Biochemist: How does the starting design, a 66-residue minibinder, sit on its target, a Nocardia protein containing a resolvase/invertase-type recombinase catalytic domain?

Target: MTRPYMAPRPLGSSLPKAVGYLRLELSGSAWEREELALLELAGQHRYDLVKTLRIGPQVWEPVSRLLIVVRRMGAEAVVTPTLDHVGAPEEVQRVCHLIVGSPGLILPRLNSFGGGR

Starting binder: MSKKQRRESRKLLKRLYRKYRGNPKVTEIIKKLMKAGEDLEEIEKLMDELEPLIPNDRDIYYFGGV

The two are predicted to dock like this:
Amino acid sequence: MTRPYMAPRPLGSSLPKAVGYLRLELSGSAWEREELALLELAGQHRYDLVKTLRIGPQVWEPVSRLLIVVRRMGAEAVVTPTLDHVGAPEEVQRVCHLIVGSPGLILPRLNSFGGGR
Amino acid sequence: MSKKQRRESRKLLKRLYRKYRGNPKVTEIIKKLMKAGEDLEEIEKLMDELEPLIPNDRDIYYFGGV
Repeated sequence: MTRPYMAPRPLGSSLPKAVGYLRLELSGSAWEREELALLELAGQHRYDLVKTLRIGPQVWEPVSRLLIVVRRMGAEAVVTPTLDHVGAPEEVQRVCHLIVGSPGLILPRLNSFGGGR
Repeated sequence: MSKKQRRESRKLLKRLYRKYRGNPKVTEIIKKLMKAGEDLEEIEKLMDELEPLIPNDRDIYYFGGV
């Protein structure tokens, strides 16, 4: 890595993976700042943030697309700024943990023995 | 997806195609996206290939979920 400054990089490849999730209509002009905040949030919870999915307002079935990316990356968590970005958190929880920045929440993965939707 | 959302998505893809017409790797992926229709698995696979080639291009976020 040739770096003129010390930007964070994914060094924790042994850590479990997370995918960031942003709805751009909610982030507005703050989306780059929120993406950096998701990197910090993932690190605080000891996840390797491998990708942040940024979704515009015309994108159809945004959570279905998120879960496709989660599966492809082998991620065990989604990180997002607020629940408003996700909407119905149980769709994510059926697949993986959901980590929310504000309010600070961890919504755990629902398991298959009776907690899932 | 509404007819309006489909039309706007195709407009965005055509704009991206014109924007990157000097880069055949990018335009090849955009052509595949135009053919993918509503196949979410294919769309997200292609967007995952596209994003590293044009990082931070805001238009890709208005079409797909990369």

Structural biologist: All structures and binding outcomes here are computed predictions, not measurements. On the binder's third helix, Leu40, Glu41 and Glu44 meet the target between Trp60 and Arg72, while Asp48 and Glu51 pair with target Lys51. On its fourth helix, Tyr61 and Tyr62 lie by the target's Gly56 loop. Each variant is made from, and compared with, the best design so far, the template.

Biochemist: Binder Glu51 forms salt bridges with target Lys51 and Arg54, and Gly64, in the binder's tail, grazes target Arg54, Val59 and Arg65. How does p.Glu51Pro/p.Gly64Arg alter recognition?

Structural biologist: Predicted recognition worsens, and no reliable pose emerges. Proline removes the charge and may distort the helix, while arginine probably meets repulsion from the target's arginines.

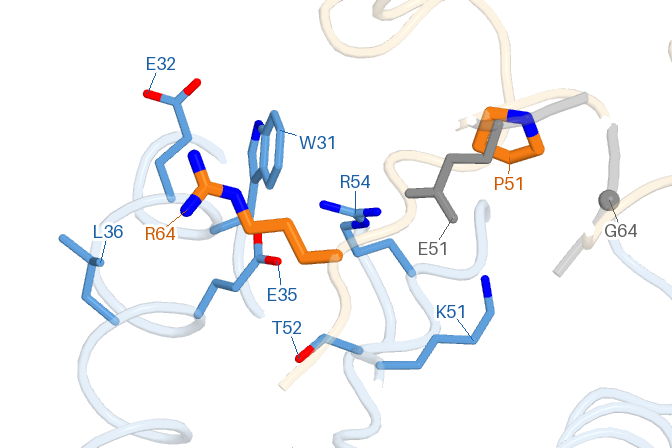
Edits p.Glu51Pro/p.Gly64Arg on the template's pose near target Lys51 and Arg54, with old side chains gray, new ones orange and target residues blue. Each close-up shows one of several predicted models, with close polar atoms joined by dashes; some don't hold up in repeat predictions, and the text doesn't count them.

Biochemist: Binder Glu44 rests against the target helix at Arg65 and Ile68, salt-bridging the former, and has a backbone hydrogen bond with Arg72. Would p.Glu44Lys/p.Glu51Asp leave binding unaffected?

Structural biologist: No, predicted binding drops. The placement is uncertain, but lysine would face a basic surface, and aspartate may be too short for Glu51's salt bridges.

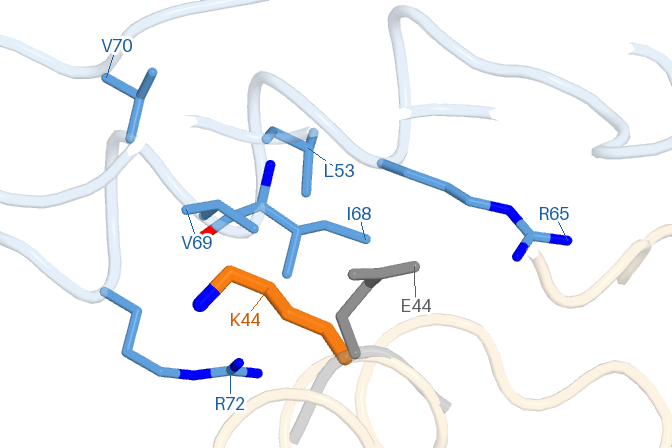
Edit p.Glu44Lys on the template's pose, near target Arg65, Ile68 and Arg72.

Biochemist: Binder Tyr61 contacts target Leu24, Trp31 and Arg54, hydrogen-bonding to Arg54 and, backbone to backbone, Gly56. Binder Tyr62 covers target Gly56 and Pro57, while Phe63 skims target Val59 and Arg65. What is expected of p.Tyr61Gln/p.Tyr62Glu/p.Phe63Leu?

Structural biologist: Binding is expected to be impaired, with no clear docking position. Losing three aromatic rings plausibly costs packing surface, though their contributions cannot be separated.

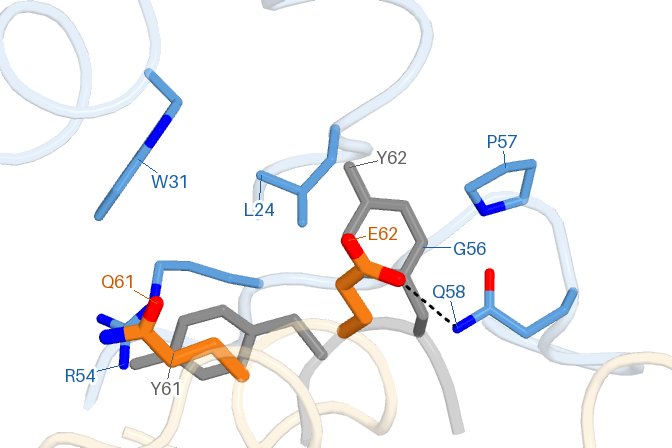
Edits p.Tyr61Gln/p.Tyr62Glu beside target Leu24, Trp31 and Pro57.

Biochemist: Binder loop residue Glu38 leans on target Trp60, and the binder's terminal Val66 brushes the target strand around Leu53. Which way does p.Glu38Ala/p.Gly64Lys/p.Val66Ile shift affinity?

Structural biologist: Downward, in the prediction. The new contacts are unresolved, but alanine may cover less of the tryptophan, and lysine may repel target Arg65.

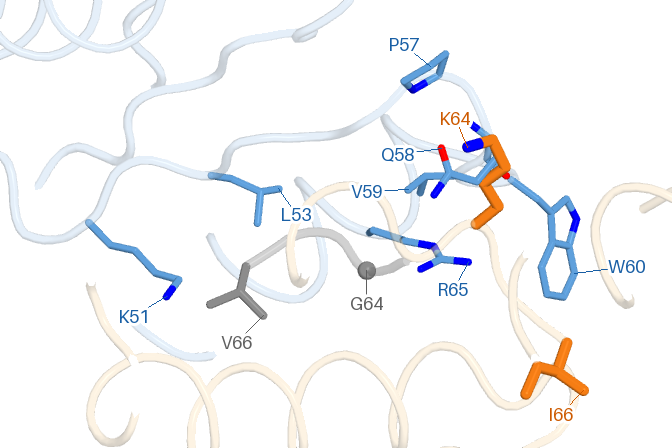
Edits p.Gly64Lys/p.Val66Ile on the template's pose, near target Leu53, Trp60 and Arg65.

Biochemist: Binder Glu41 touches target Ile68 and pairs with Arg71. How does p.Glu41Phe/p.Tyr61Phe/p.Tyr62Trp, which also replaces both interface tyrosines, change affinity?

Structural biologist: It lowers predicted affinity and leaves the pose unsettled. Keeping the rings is apparently insufficient here: the missing charge, the missing Tyr61 hydroxyl or tryptophan's bulk could each be responsible.

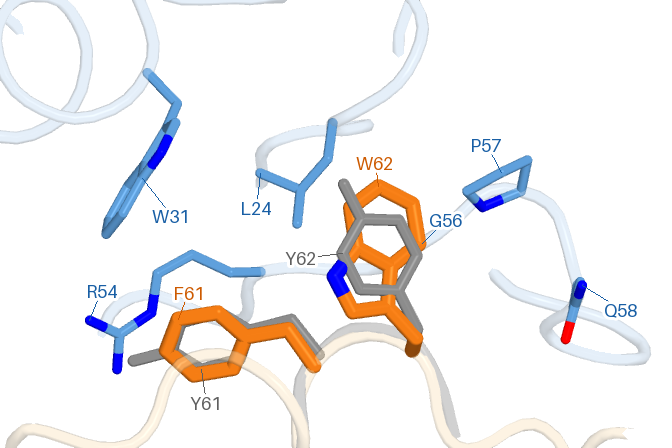
Edits p.Tyr61Phe/p.Tyr62Trp beside target Leu24, Arg54 and Pro57.

Biochemist: Binder Asn56, in a loop, has no lasting target contact. How does p.Glu38Thr/p.Asn56Met/p.Val66Pro alter recognition?

Structural biologist: Modelled recognition worsens, without a trustworthy arrangement to inspect. Threonine might reach target Trp60 less well, and proline restricts the tail's backbone.

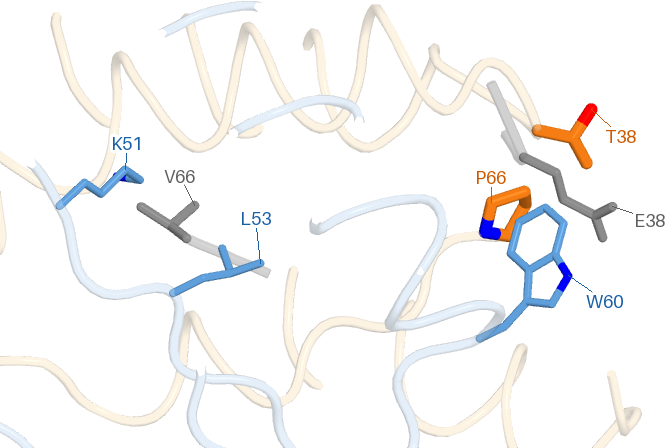
Edits p.Glu38Thr/p.Val66Pro on the template's pose, near target Lys51, Leu53 and Trp60.

Biochemist: Would p.Glu38Tyr/p.Val66Ile, again by the target's Trp60 and strand, leave binding unaffected?

Structural biologist: No, computed binding falls. Tyrosine could in principle stack on tryptophan, but there are no dependable contacts to explain the result.

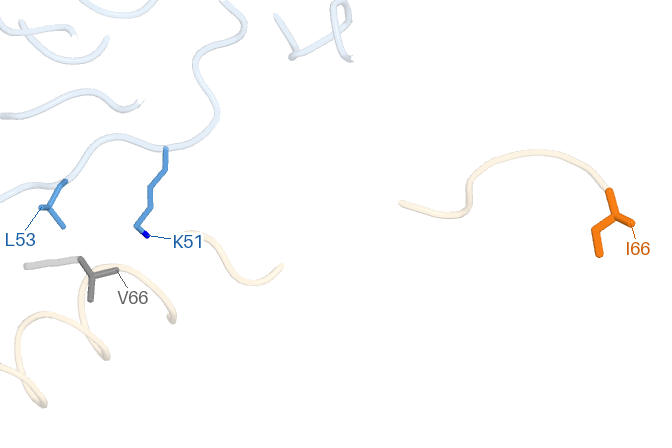
Edit p.Val66Ile on the template's pose, near target Lys51 and Leu53.

Biochemist: Gln5, on the binder's first helix, just reaches target Gln58. What is the expected outcome of p.Gln5Thr/p.Gly64Trp?

Structural biologist: Predicted binding is impaired, and the binder's position is doubtful. The tail may lack room for tryptophan near target Val59 and Arg65.

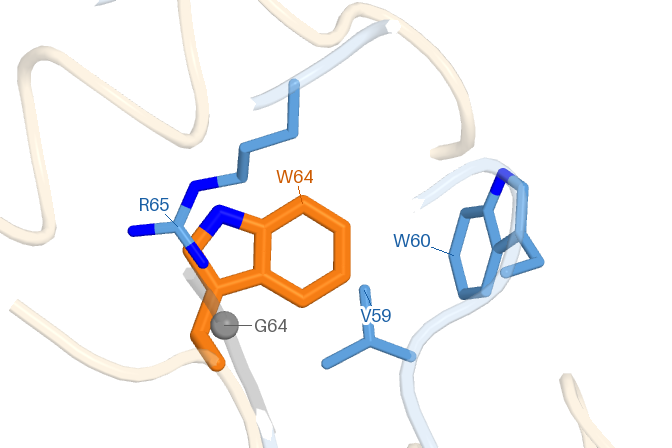
Edit p.Gly64Trp beside target Val59, Trp60 and Arg65.

Biochemist: Binder Glu44 and Gly64 both neighbour target Arg65. In which direction does p.Glu44Trp/p.Gly64Asp move affinity?

Structural biologist: Expected affinity moves down, with no convincing complex. Aspartate's charge ought to suit arginine, so the size or shape of either newcomer may be the trouble.

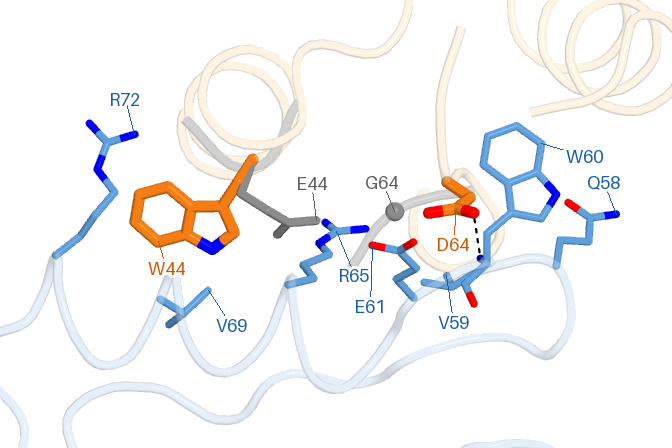
Edits p.Glu44Trp/p.Gly64Asp beside target Trp60, Arg65 and Val69.

Biochemist: How does p.Glu38Asp/p.Glu44Asn, shortening the side chains against target Trp60 and Ile68, change affinity?

Structural biologist: It lowers modelled affinity. The geometry is ambiguous, but short polar groups probably offer these residues less packing surface, and asparagine cannot form a salt bridge.

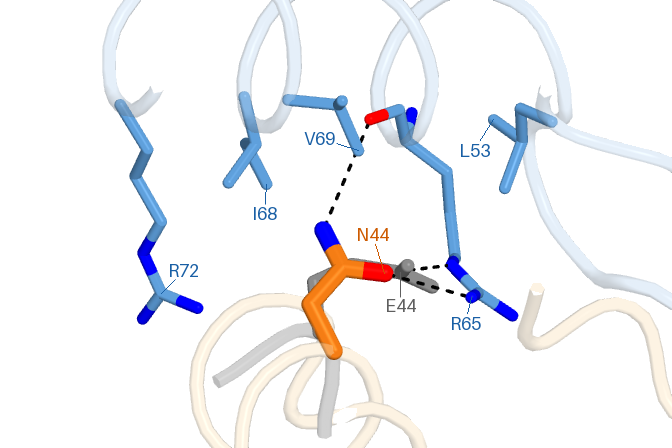
Edit p.Glu44Asn beside target Arg65, Ile68 and Val69.

Biochemist: Binder Glu44 pairs with target Arg65, and Arg58, on the binder's fourth helix, lightly contacts target Trp31. How does p.Glu44Leu/p.Arg58Lys alter recognition?

Structural biologist: Predicted recognition improves greatly, and this variant becomes the template. Leu44 gives up the salt bridge but nestles against target Arg65, Ile68 and now Val69. Binder Lys58 lies on target Trp31 and pairs with Glu32. Either edit could contribute, but leucine seems to fit a hydrophobic patch among the arginines, where lysine and asparagine may be too polar and tryptophan too large.

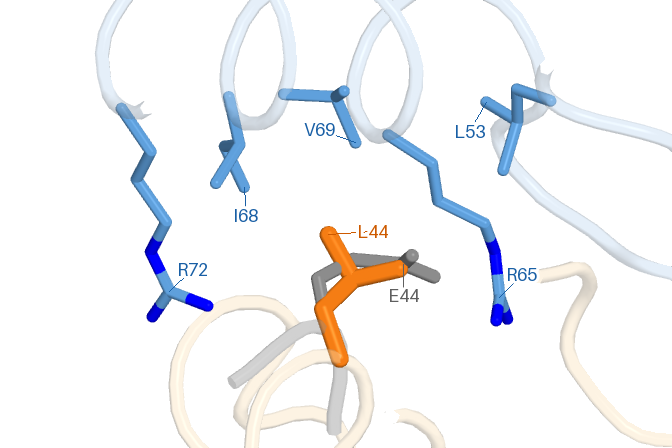
Edit p.Glu44Leu beside target Arg65, Ile68 and Val69.

Biochemist: Binder Leu12, in the first helix, and Asp39, in a loop, make no persistent target contact. Would p.Leu12Ile/p.Asp39Asn/p.Lys58Arg, which also reverses that lysine edit, leave binding unaffected?

Structural biologist: No, predicted binding rises, and all three edits enter the template. Arg58 only grazes target Trp31, the Glu32 bridge disappears, and binder Tyr62 loses contact with target Leu24. These contacts do not explain the gain, though they suggest Lys58 is dispensable.

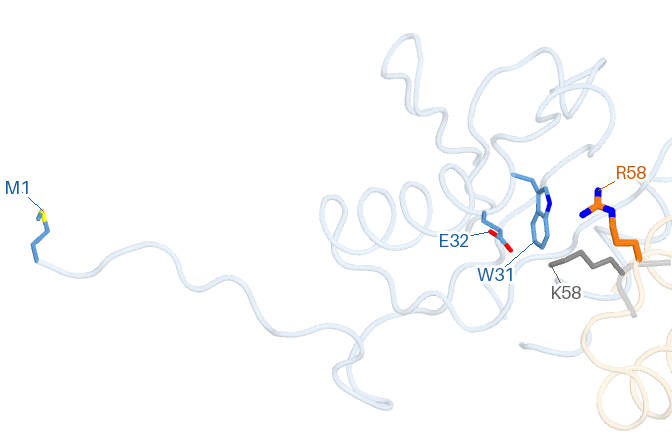
Edit p.Lys58Arg beside target Trp31 and Glu32.

Biochemist: In this template, binder Met1 rests on target Trp60, and Glu51 pairs only with target Arg54. What is expected of p.Met1Ala/p.Glu51Met?

Structural biologist: Computed binding is impaired. Ala1 still meets the tryptophan, but Met51 merely skims target Tyr5 and Arg54. The lost salt bridge is the likelier cause, apparently outweighing added packing by binder Leu40 and Tyr61.

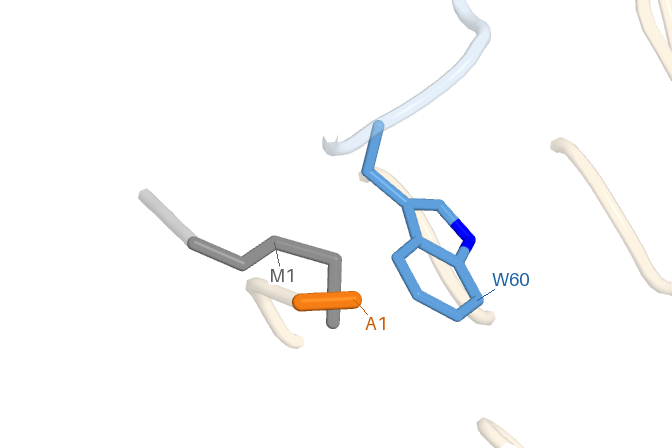
Edit p.Met1Ala beside target Trp60.

Biochemist: Binder Gly64 now has a backbone hydrogen bond with target Arg65, while Lys31, on the binder's second helix, has no stable target partner. Which way does p.Lys31Glu/p.Gly64Ser shift affinity?

Structural biologist: Sharply upward in the prediction, making this the template. Ser64 keeps that bond and adds one to the backbone of target Trp60. Binder Gln5 gains a hydrogen bond to target Gln58's backbone, and binder Glu51 and Tyr62 regain target Lys51 and Leu24, respectively, although binder Val66 loses its bonds to target Arg54. Serine's small hydroxyl plausibly anchors the tail where larger groups fit poorly. Glu31 may also help by making the binder more negative.

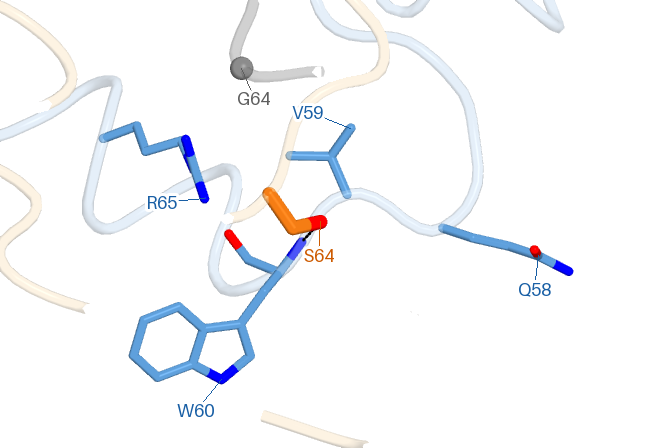
Edit p.Gly64Ser near target Trp60 and Arg65, with the old binder laid onto the new pose.

Biochemist: With binder Gln5 and Ser64 both bonded to the target loop's backbone, how does p.Gln5Val/p.Ser64Tyr change affinity?

Structural biologist: It lowers predicted affinity substantially. Val5 touches target Trp60 and Tyr64 retains the backbone bond with target Arg65, but both bonds to the loop vanish, as does binder Glu51's bridge to target Lys51. New contacts from binder Phe63 and Val66 apparently cannot replace those well-placed polar interactions.

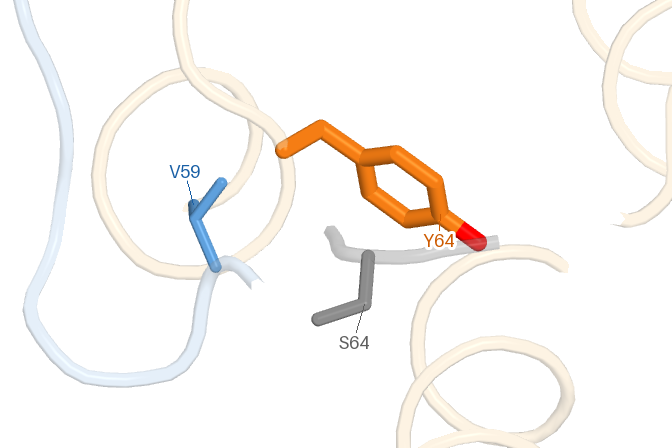
Edit p.Ser64Tyr near target Val59, with the old binder laid onto the new pose.

Biochemist: Binder Glu41 now pairs with target Arg71 and Arg72, Glu51 with target Lys51 and Arg54, and Tyr61 holds target Leu24, Arg54 and Gly56. How does p.Glu41Arg/p.Glu51Asp/p.Tyr61Ile alter recognition?

Structural biologist: Modelled recognition worsens severely, and no credible pose remains. Charge reversal, a shorter acid and loss of the phenol ring probably disturb separate anchors at once.

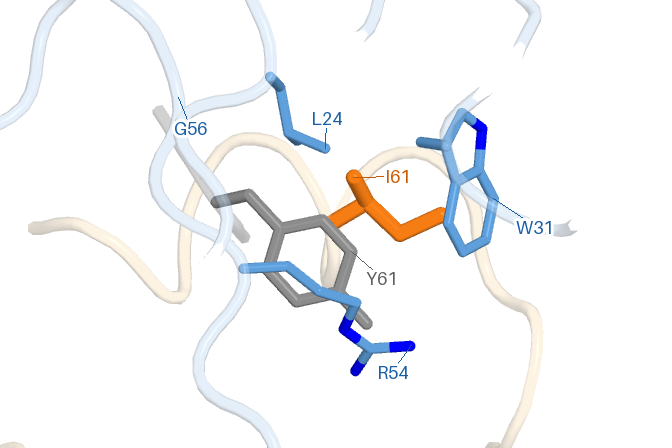
Edit p.Tyr61Ile beside target Leu24, Trp31, Arg54 and Gly56.

Biochemist: Which design comes out best overall?

Structural biologist: The one carrying p.Leu12Ile/p.Lys31Glu/p.Asp39Asn/p.Glu44Leu/p.Gly64Ser. Its predicted binding is far better than the starting design's, and its interface is modelled with confidence.

Its sequence is: MSKKQRRESRKILKRLYRKYRGNPKVTEIIEKLMKAGENLEEILKLMDELEPLIPNDRDIYYFSGV

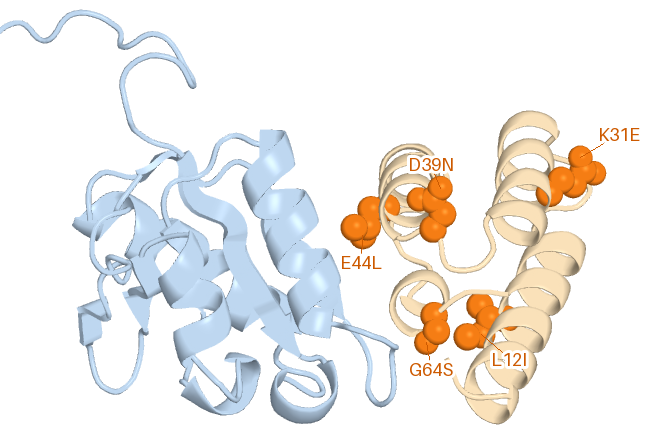
The whole final complex, with the target pale blue, the binder pale orange and side chains that differ from the start as orange spheres.

Biochemist: What does this target want from a binder?

Structural biologist: The predictions favor acidic side chains around a compact hydrophobic contact. On the binder, that means glutamate at 41 for target Arg71 and Arg72, aspartate at 48 for target Lys51, and glutamate at 51 for target Lys51 and Arg54. Leucines at binder positions 40 and 44 cover the target helix around Arg65 and Ile68. Arginine has a hydrocarbon stem, so its neighbours need not all be acids.

They also favor binder tyrosines at 61 and 62 against target Leu24, Arg54 and Pro57, with Gln5 and a small hydrogen-bonding Ser64 engaging the target loop's backbone. Binder Met1 and Glu38 supply packing around target Trp60.

Because every variant combines edits, each preference is an inference. With that caution, the predictions argue against positive charge at binder positions 41, 44 or 64, bulky rings at 44 or 64, shortening or neutralising Glu51, and replacing Glu38 or the paired tyrosines.